# Mutating a nanobody against an Actinomycetes acyl carrier protein

Target, an acyl carrier protein from Actinomycetes: MSVPVRPQHEAHLEVTVSIPDIDVPLRDDIRAVVADILEIDAADIGWTTGFRGEHGADSLTAIEILSALERRFGITIDQDLLSTMTDLSNTYAVIVEAVGKR

Starting nanobody (the binder), numbered sequentially along its chain: QVQLQESGGGLVQAGGSLRLSCAVSGILVSNADMYWYRQAPGKQRELVAIITPRGITGYADSAKGRFTISRDNTKNTVYLQMDNLKPEDTAVYYCNAKYGGVRYWGQGTQVTVSS

Predicted starting complex, target first:
């Protein structure tokens, strides 16, 4: 009995790509916190969409997001990182780093 | 129950100073995000300043360099020092706390800056 061999096994590729799937609850949490601060639907925030350019965020909004994320995840975010928290993708990276250090 | 009471507003000449106070009961100001908002006639309410539980402060562009938010944890009170006041600073100023996902508002205090 012969079984077709896939050059890139779907299960193996899914394991590699599923790092994002393992992080879905964290990503959803971050999105919800940010959406609440921006006063928009979470579904309206693209993962790489800039908070300032696309959603009208300013420096006060960034501080609110930082404070809300610190409280939600029980972490301390270095204030110097505010300028890097420009979209969900960059914010996620900051949170993952901060959670790892606590 | 959480209560916020603003004071310190009034009439002041352009270039002058005022210090607003927000006395808080029912929560600790050190555990909340504390805000000053203002609303001028016919305008939307706008955020002026924030102080976070860790003491990080931020200001609207219109307030930077002129306004200072601070708090006294032993009096459970938040302040807004307003210097070099301009007629466009005329508004009702509101203290606001965000704690446990809930926003609590004061009644507001009127600031009027005459030219």
């Amino acid at each position: 009995m012969s079984v077709p061999v896939r050059p890139q096994h779907e299960a193996h590729l899914e394991v590699t790509v599923s790092i994002p799937d393992i992080d879905v609850p964290l990503r959803d949490d971050i999105r919800a916190v940010v959406a609440d601060i921006l006063e928009i639907d979470a579904a309206d925030i693209g993962w790489t969409t800039g908070f300032r350019g696309e959603h009208g965020a300013d420096s006060l909004t960034a501080i609110e997001i930082l404070s809300a994320l610190e409280r939600r995840f029980g972490i301390t975010i270095d204030q110097d990182l505010l300028s890097t928290m420009t979209d969900l993708s960059n914010t996620y990276a900051v949170i993952v780093e901060a959670v790892g250090k606590r | 129950q959480v209560q916020l009471q603003e004071s310190g507003g009034g009439l002041v000449q352009a270039g002058g100073s005022l210090r607003l106070s927000c006395a808080v009961s029912g929560i600790l100001v050190s555990n909340a995000d504390m805000y000053w908002y203002r609303q001028a006639p016919g305008k939307q309410r706008e955020l002026v300043a924030i102080i976070t539980p860790r003491g990080i402060t931020g200001y609207a562009d219109s307030a930077k360099g002129r306004f200072t938010i601070s708090r006294d944890n032993t009096k459970n009170t938040v302040y807004l020092q307003m210097d070099n006041l301009k007629p466009e600073d005329t508004a009702v100023y509101y203290c606001n706390a965000k704690y446990g996902g809930v926003r609590y508002w004061g009644q507001g205090t009127q600031v009027t800056v005459s030219s």

All structures are computed, and every statement about binding is a prediction drawn from them rather than a measurement.

## Round 1

D33Y + I50P is predicted to diminish binding sharply. In the parent, here the starting nanobody, CDR1 residue D33 hydrogen-bonds to target S67 and forms a salt bridge with R71, while CDR2 residue I50 rests against target I63 and E64. The variant has no reliable bound model. Tyrosine removes the charge and proline may distort the strand, so either could be responsible.

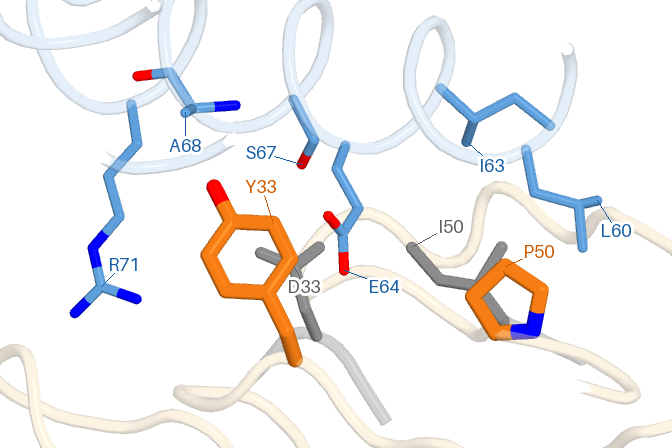
D33Y + I50P near target I63, E64, S67 and R71, with old side chains gray, new ones orange and target residues blue. In every panel, a dashed line is a polar contact in that particular model; only those that persist from model to model count as bonds in the text.

## Round 2

D33Y + Y59L is also predicted to diminish binding greatly. The variant cannot be placed on the target with confidence. Binder Y59, in CDR2, only grazes target S59 and L60, making the loss of aspartate's polar contacts the likelier cause.

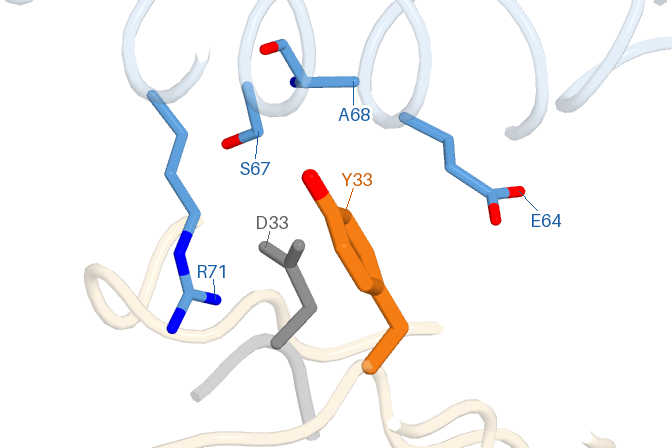
D33Y beside target E64, S67 and R71.

## Round 3

With D33L + G58S, predicted binding falls steeply. No dependable complex emerges. Leucine is closer to aspartate in size but cannot hydrogen-bond to target S67 or pair with R71. Serine also adds a side chain where CDR2 skims target L60 and I63.

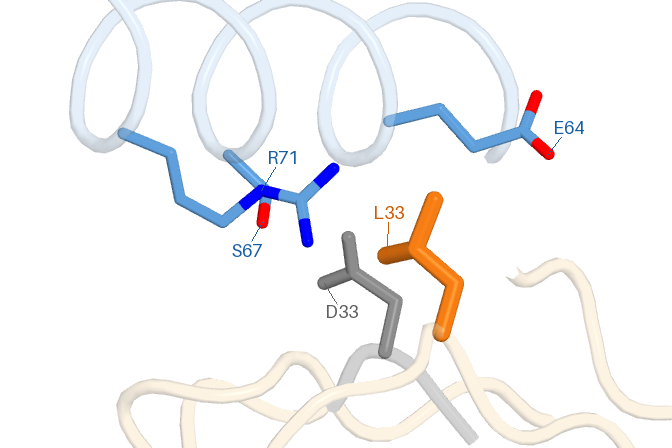
D33L beside target E64, S67 and R71.

## Round 4

Y35V + T52I + I56S is predicted to diminish binding severely. In the parent, CDR1 residue Y35 lies against target E64 and hydrogen-bonds to it. In CDR2, T52 meets target S67, and I56 covers target I63 and Q79. Shortening positions 35 and 56 may strip away packing, though the variant's placement is too uncertain to tell.

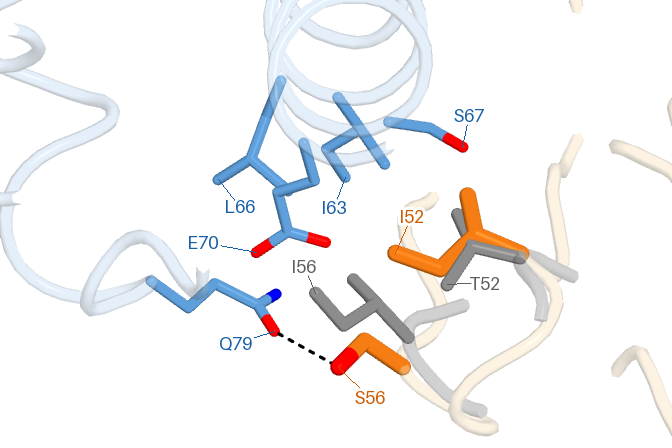
T52I and I56S near target I63, S67 and Q79.

## Round 5

A large drop in predicted binding follows T52P + R54H + Y59F. The parent's R54, in CDR2, lies along target E70 and T76, forms a salt bridge with E70 and hydrogen-bonds to the I77 backbone. Histidine is shorter and mostly neutral, and proline may reshape the loop. No trustworthy model separates these effects.

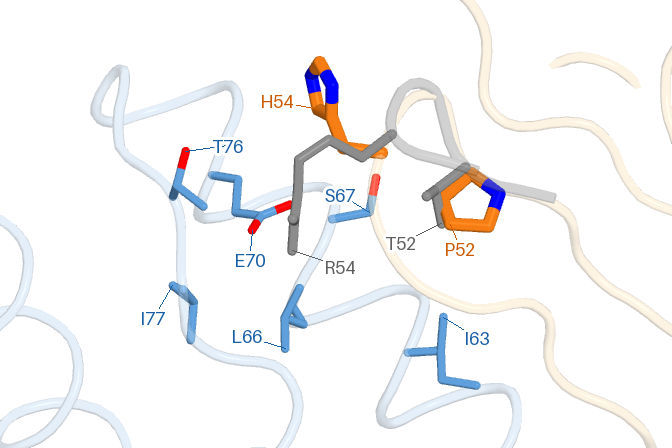
R54H and T52P near target S67, E70, T76 and I77.

## Round 6

I50A + I56L + G58I is predicted to diminish binding substantially. All three parent residues border target I63, and the mutations shrink one, rebranch another and add bulk at the glycine. This may spoil a close nonpolar fit, but the new arrangement is unresolved.

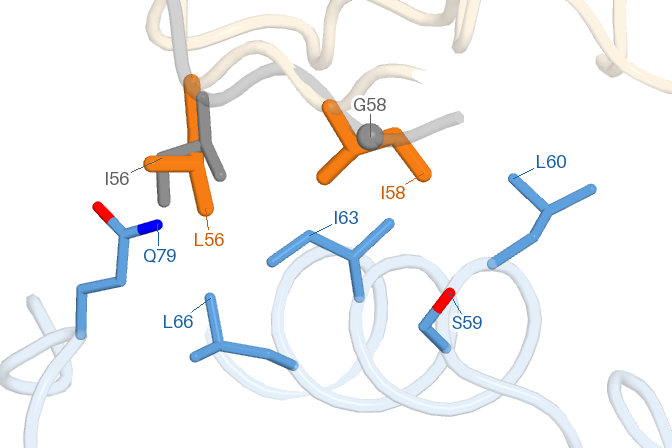
I56L and G58I near target L60, I63 and Q79.

## Round 7

P53E + I56L is predicted to diminish binding. In CDR2, proline only brushes target S67 and R71, whereas glutamate forms a salt bridge with R71. However, L56 keeps target Q79 while losing I63, and binder R54 no longer rests on target T76. The new ion pair apparently fails to repay the lost packing.

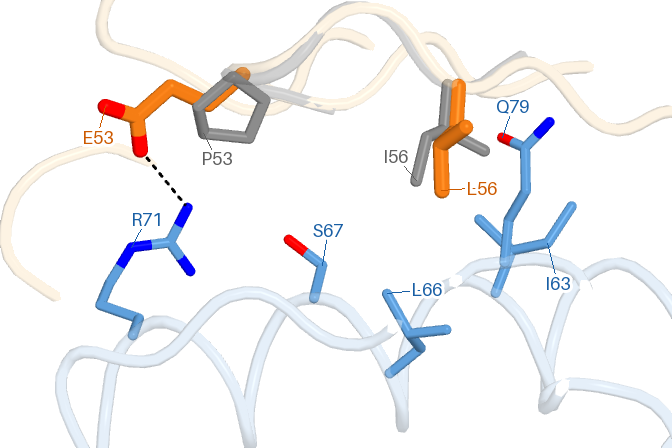
I56L and P53E near target I63, S67, R71 and Q79.

## Round 8

For T57A + G58K, the prediction is greatly diminished binding. Both CDR2 residues lie at the fringe of target I63, and G58 also approaches L60. A long, charged lysine may fit this nonpolar surface poorly, although no reliable complex is available to confirm it.

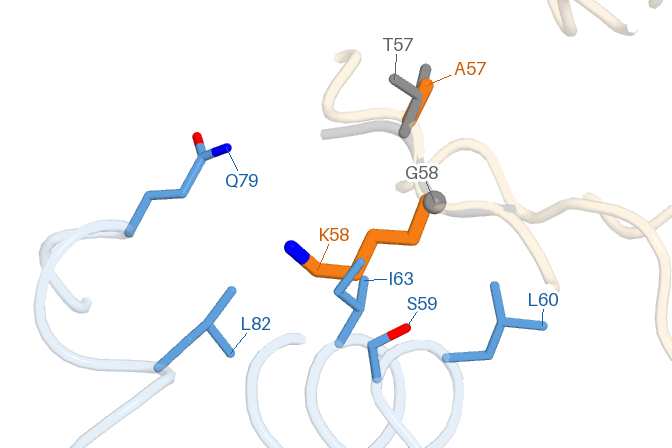
G58K + T57A laid onto the parent's pose, near target L60, I63 and Q79.

## Round 9

D33H + I50L + R54S is predicted to diminish binding heavily. The variant finds no convincing position on the target. It removes the charges that pair with target R71 and E70 and reshapes the side chain over I63, so no single cause can be assigned.

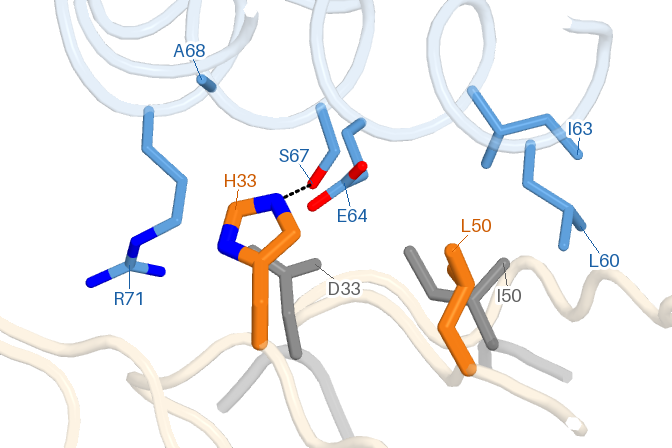
D33H and I50L near target I63, E64, S67 and R71.

## Round 10

Predicted binding is much diminished by D33S + P53T. Serine preserves the hydrogen bond to target S67 but loses the salt bridge with R71, and T53 makes no lasting contact. A hydrogen bond alone seems an inadequate substitute for aspartate, though losing proline's rigidity may also matter.

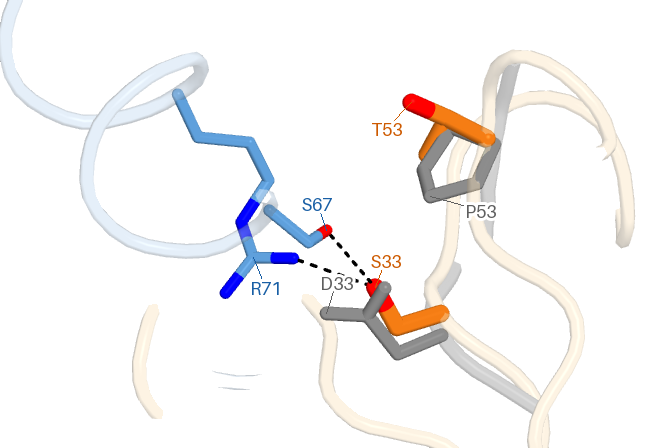
D33S + P53T beside target S67 and R71.

## Round 11

R54Y + Y59L is predicted to diminish binding markedly. The bound arrangement becomes uncertain. Tyrosine offers surface for packing but no positive charge for target E70, a plausible cost that cannot be separated from the change at binder position 59.

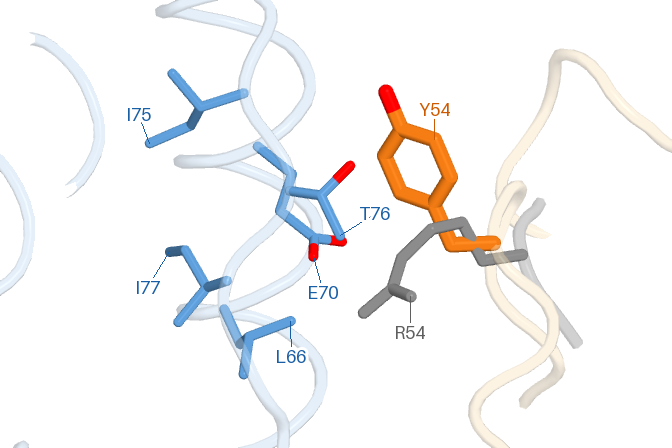
R54Y near target E70, T76 and I77.

## Round 12

Y59F + R103D brings a steep decline in predicted binding. F59 remains as peripheral as tyrosine. In CDR3, R103 forms a salt bridge with target E64, whereas D103 has no stable partner. Binder K98, also in CDR3, loses its salt bridge with target D36, although binder I50 gains packing against target L60. Charge reversal beside an acidic surface is the likely problem.

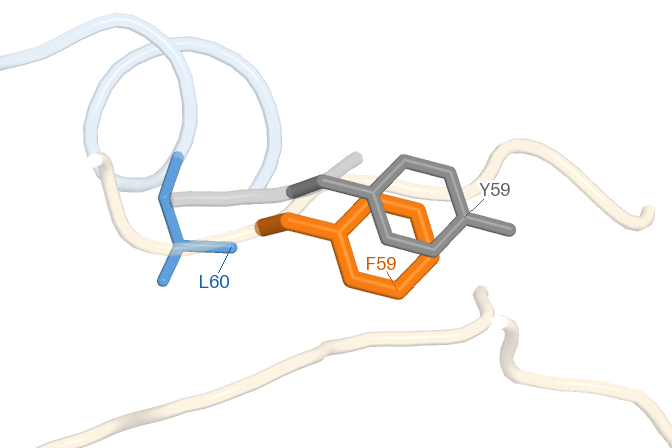
Y59F beside target L60.

## Round 13

Y35F + I56M + K98R is predicted to boost binding, and this variant becomes the parent. F35 still lies against target E64, without the hydrogen bond. Flexible M56 keeps target I63 and Q79 and also reaches L66. R98 retains the salt bridge with target D36 and adds packing against I37, while binder P53 settles against target R71. Broader packing plausibly explains the gain, but no mutation earns the credit alone.

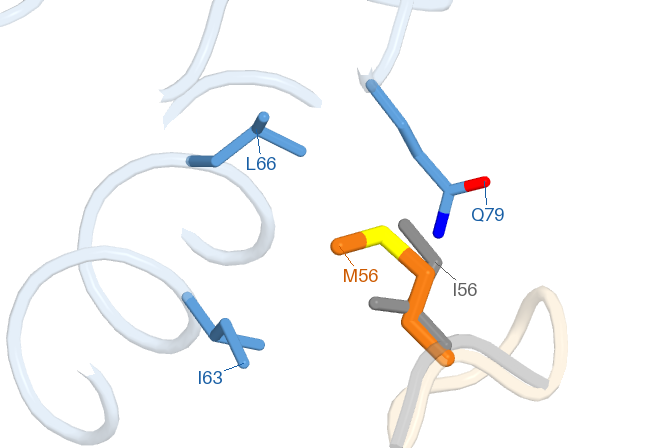
I56M among target I63, L66 and Q79.

## Round 14

Against the new parent, D33Q + F35W + R54N is predicted to diminish binding drastically. No credible complex results. Glutamine alters the hydrogen-bond partner of target S67, tryptophan may crowd E64, and asparagine lacks arginine's reach and charge for E70.

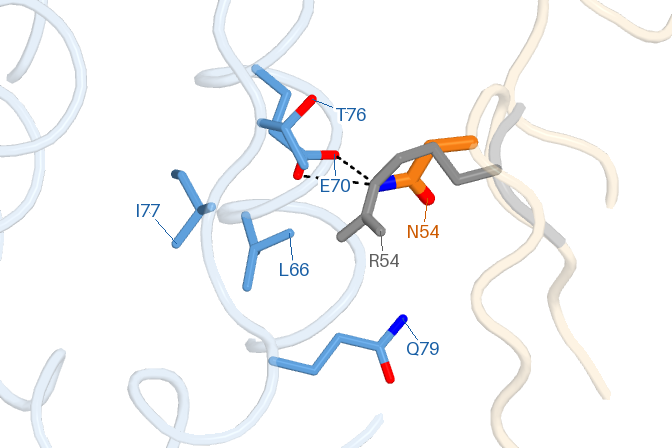
R54N near target E70, T76 and I77.

## Round 15

P53D + T57W + Y59W is predicted to diminish binding. D53 replaces proline's packing against target R71 with a salt bridge, while both tryptophans stay at the margin, W57 near target I63 and W59 near target S59 and L60. As in round 7, an acid here finds R71 without a net gain, perhaps because proline supports the loop's shape.

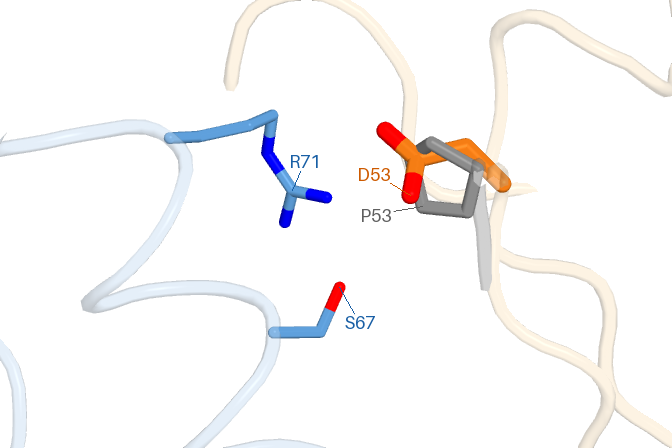
P53D beside target S67 and R71.

## Round 16

S30R + D33A diminishes predicted binding. Neither serine nor arginine at CDR1 position 30 engages the target steadily. A33 loses the hydrogen bond to target S67 and only brushes that residue, which is the more evident explanation.

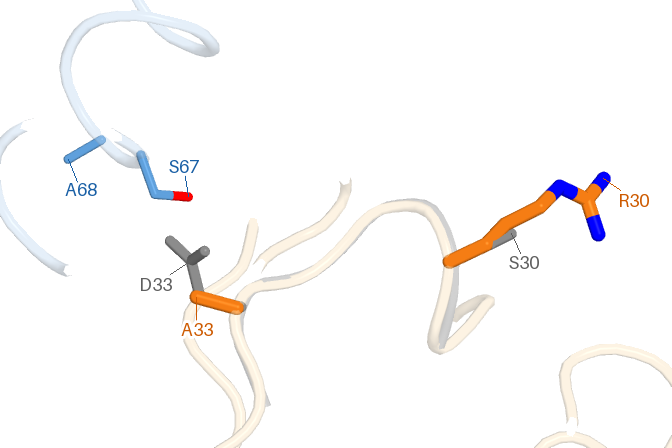
D33A and S30R near target S67 and A68.

## Round 17

F35M + Y59I is predicted to boost binding, and both mutations are carried forward. Methionine takes over the ring's packing against target E64, and binder I59 grazes target L60 but no longer S59. Methionine may adapt better to the surface, but these small contact changes do not explain the gain.

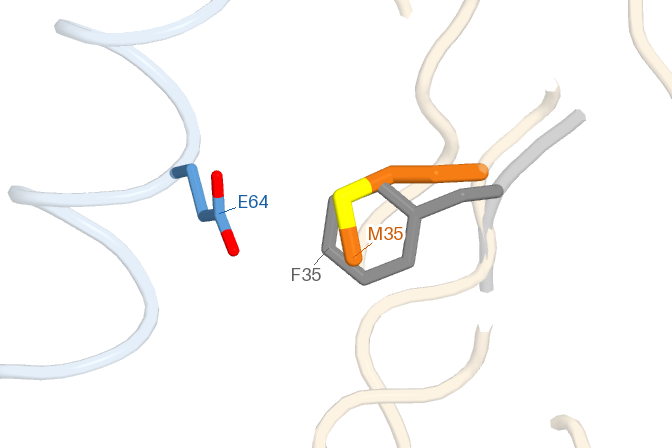
F35M beside target E64.

## Round 18

M35Y + I59Y is predicted to diminish binding sharply, so the parent stays. Y35 keeps the packing against target E64 and restores the hydrogen bond, while binder Y59 stays at the edge of target L60. The contacts do not account for the loss, but they show that regaining a hydrogen bond need not improve a design.

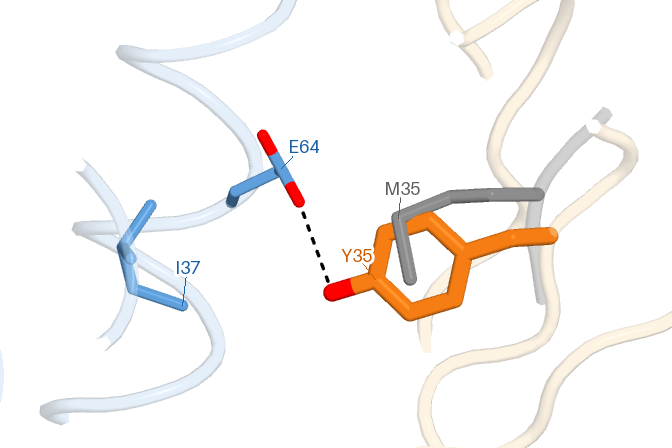
M35Y near target I37 and E64.

## Final design

The best design comes from round 17: QVQLQESGGGLVQAGGSLRLSCAVSGILVSNADMMWYRQAPGKQRELVAIITPRGMTGIADSAKGRFTISRDNTKNTVYLQMDNLKPEDTAVYYCNARYGGVRYWGQGTQVTVSS

It carries Y35M + I56M + Y59I + K98R. Its modeled interface is confident, and it is predicted to bind far better than the starting nanobody.

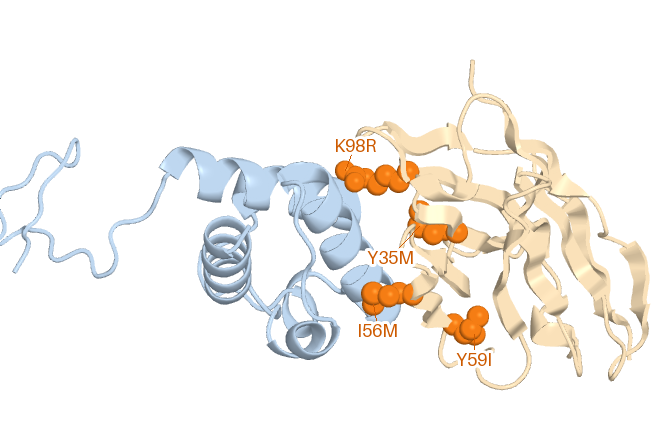
The final complex, with the target pale blue, the binder pale orange and side chains that differ from the start as orange spheres.

## What the target wants

The predictions favor a nonpolar center flanked by matched charges. Binder framework residue L47 covers target L60, I50 covers L60, I63 and E64, and M56 covers I63 and Q79. Binder T52 and P53 fit against target S67 and R71. At position 35, methionine packs against target E64 without needing a hydrogen bond, and it is favored together with isoleucine at the peripheral position 59.

Around this center, the models favor an acid at binder position 33 for target S67 and R71, and arginines at 54 for target E70 and the I77 backbone, at 98 for D36 and I37, and at 103 for E64.

The predictions argue against replacing binder D33, I50, P53 or R54, reversing the charge at 103, or adding a side chain at G58. Every variant with such a change fares worse, although each carries other mutations too, so these preferences remain inferences.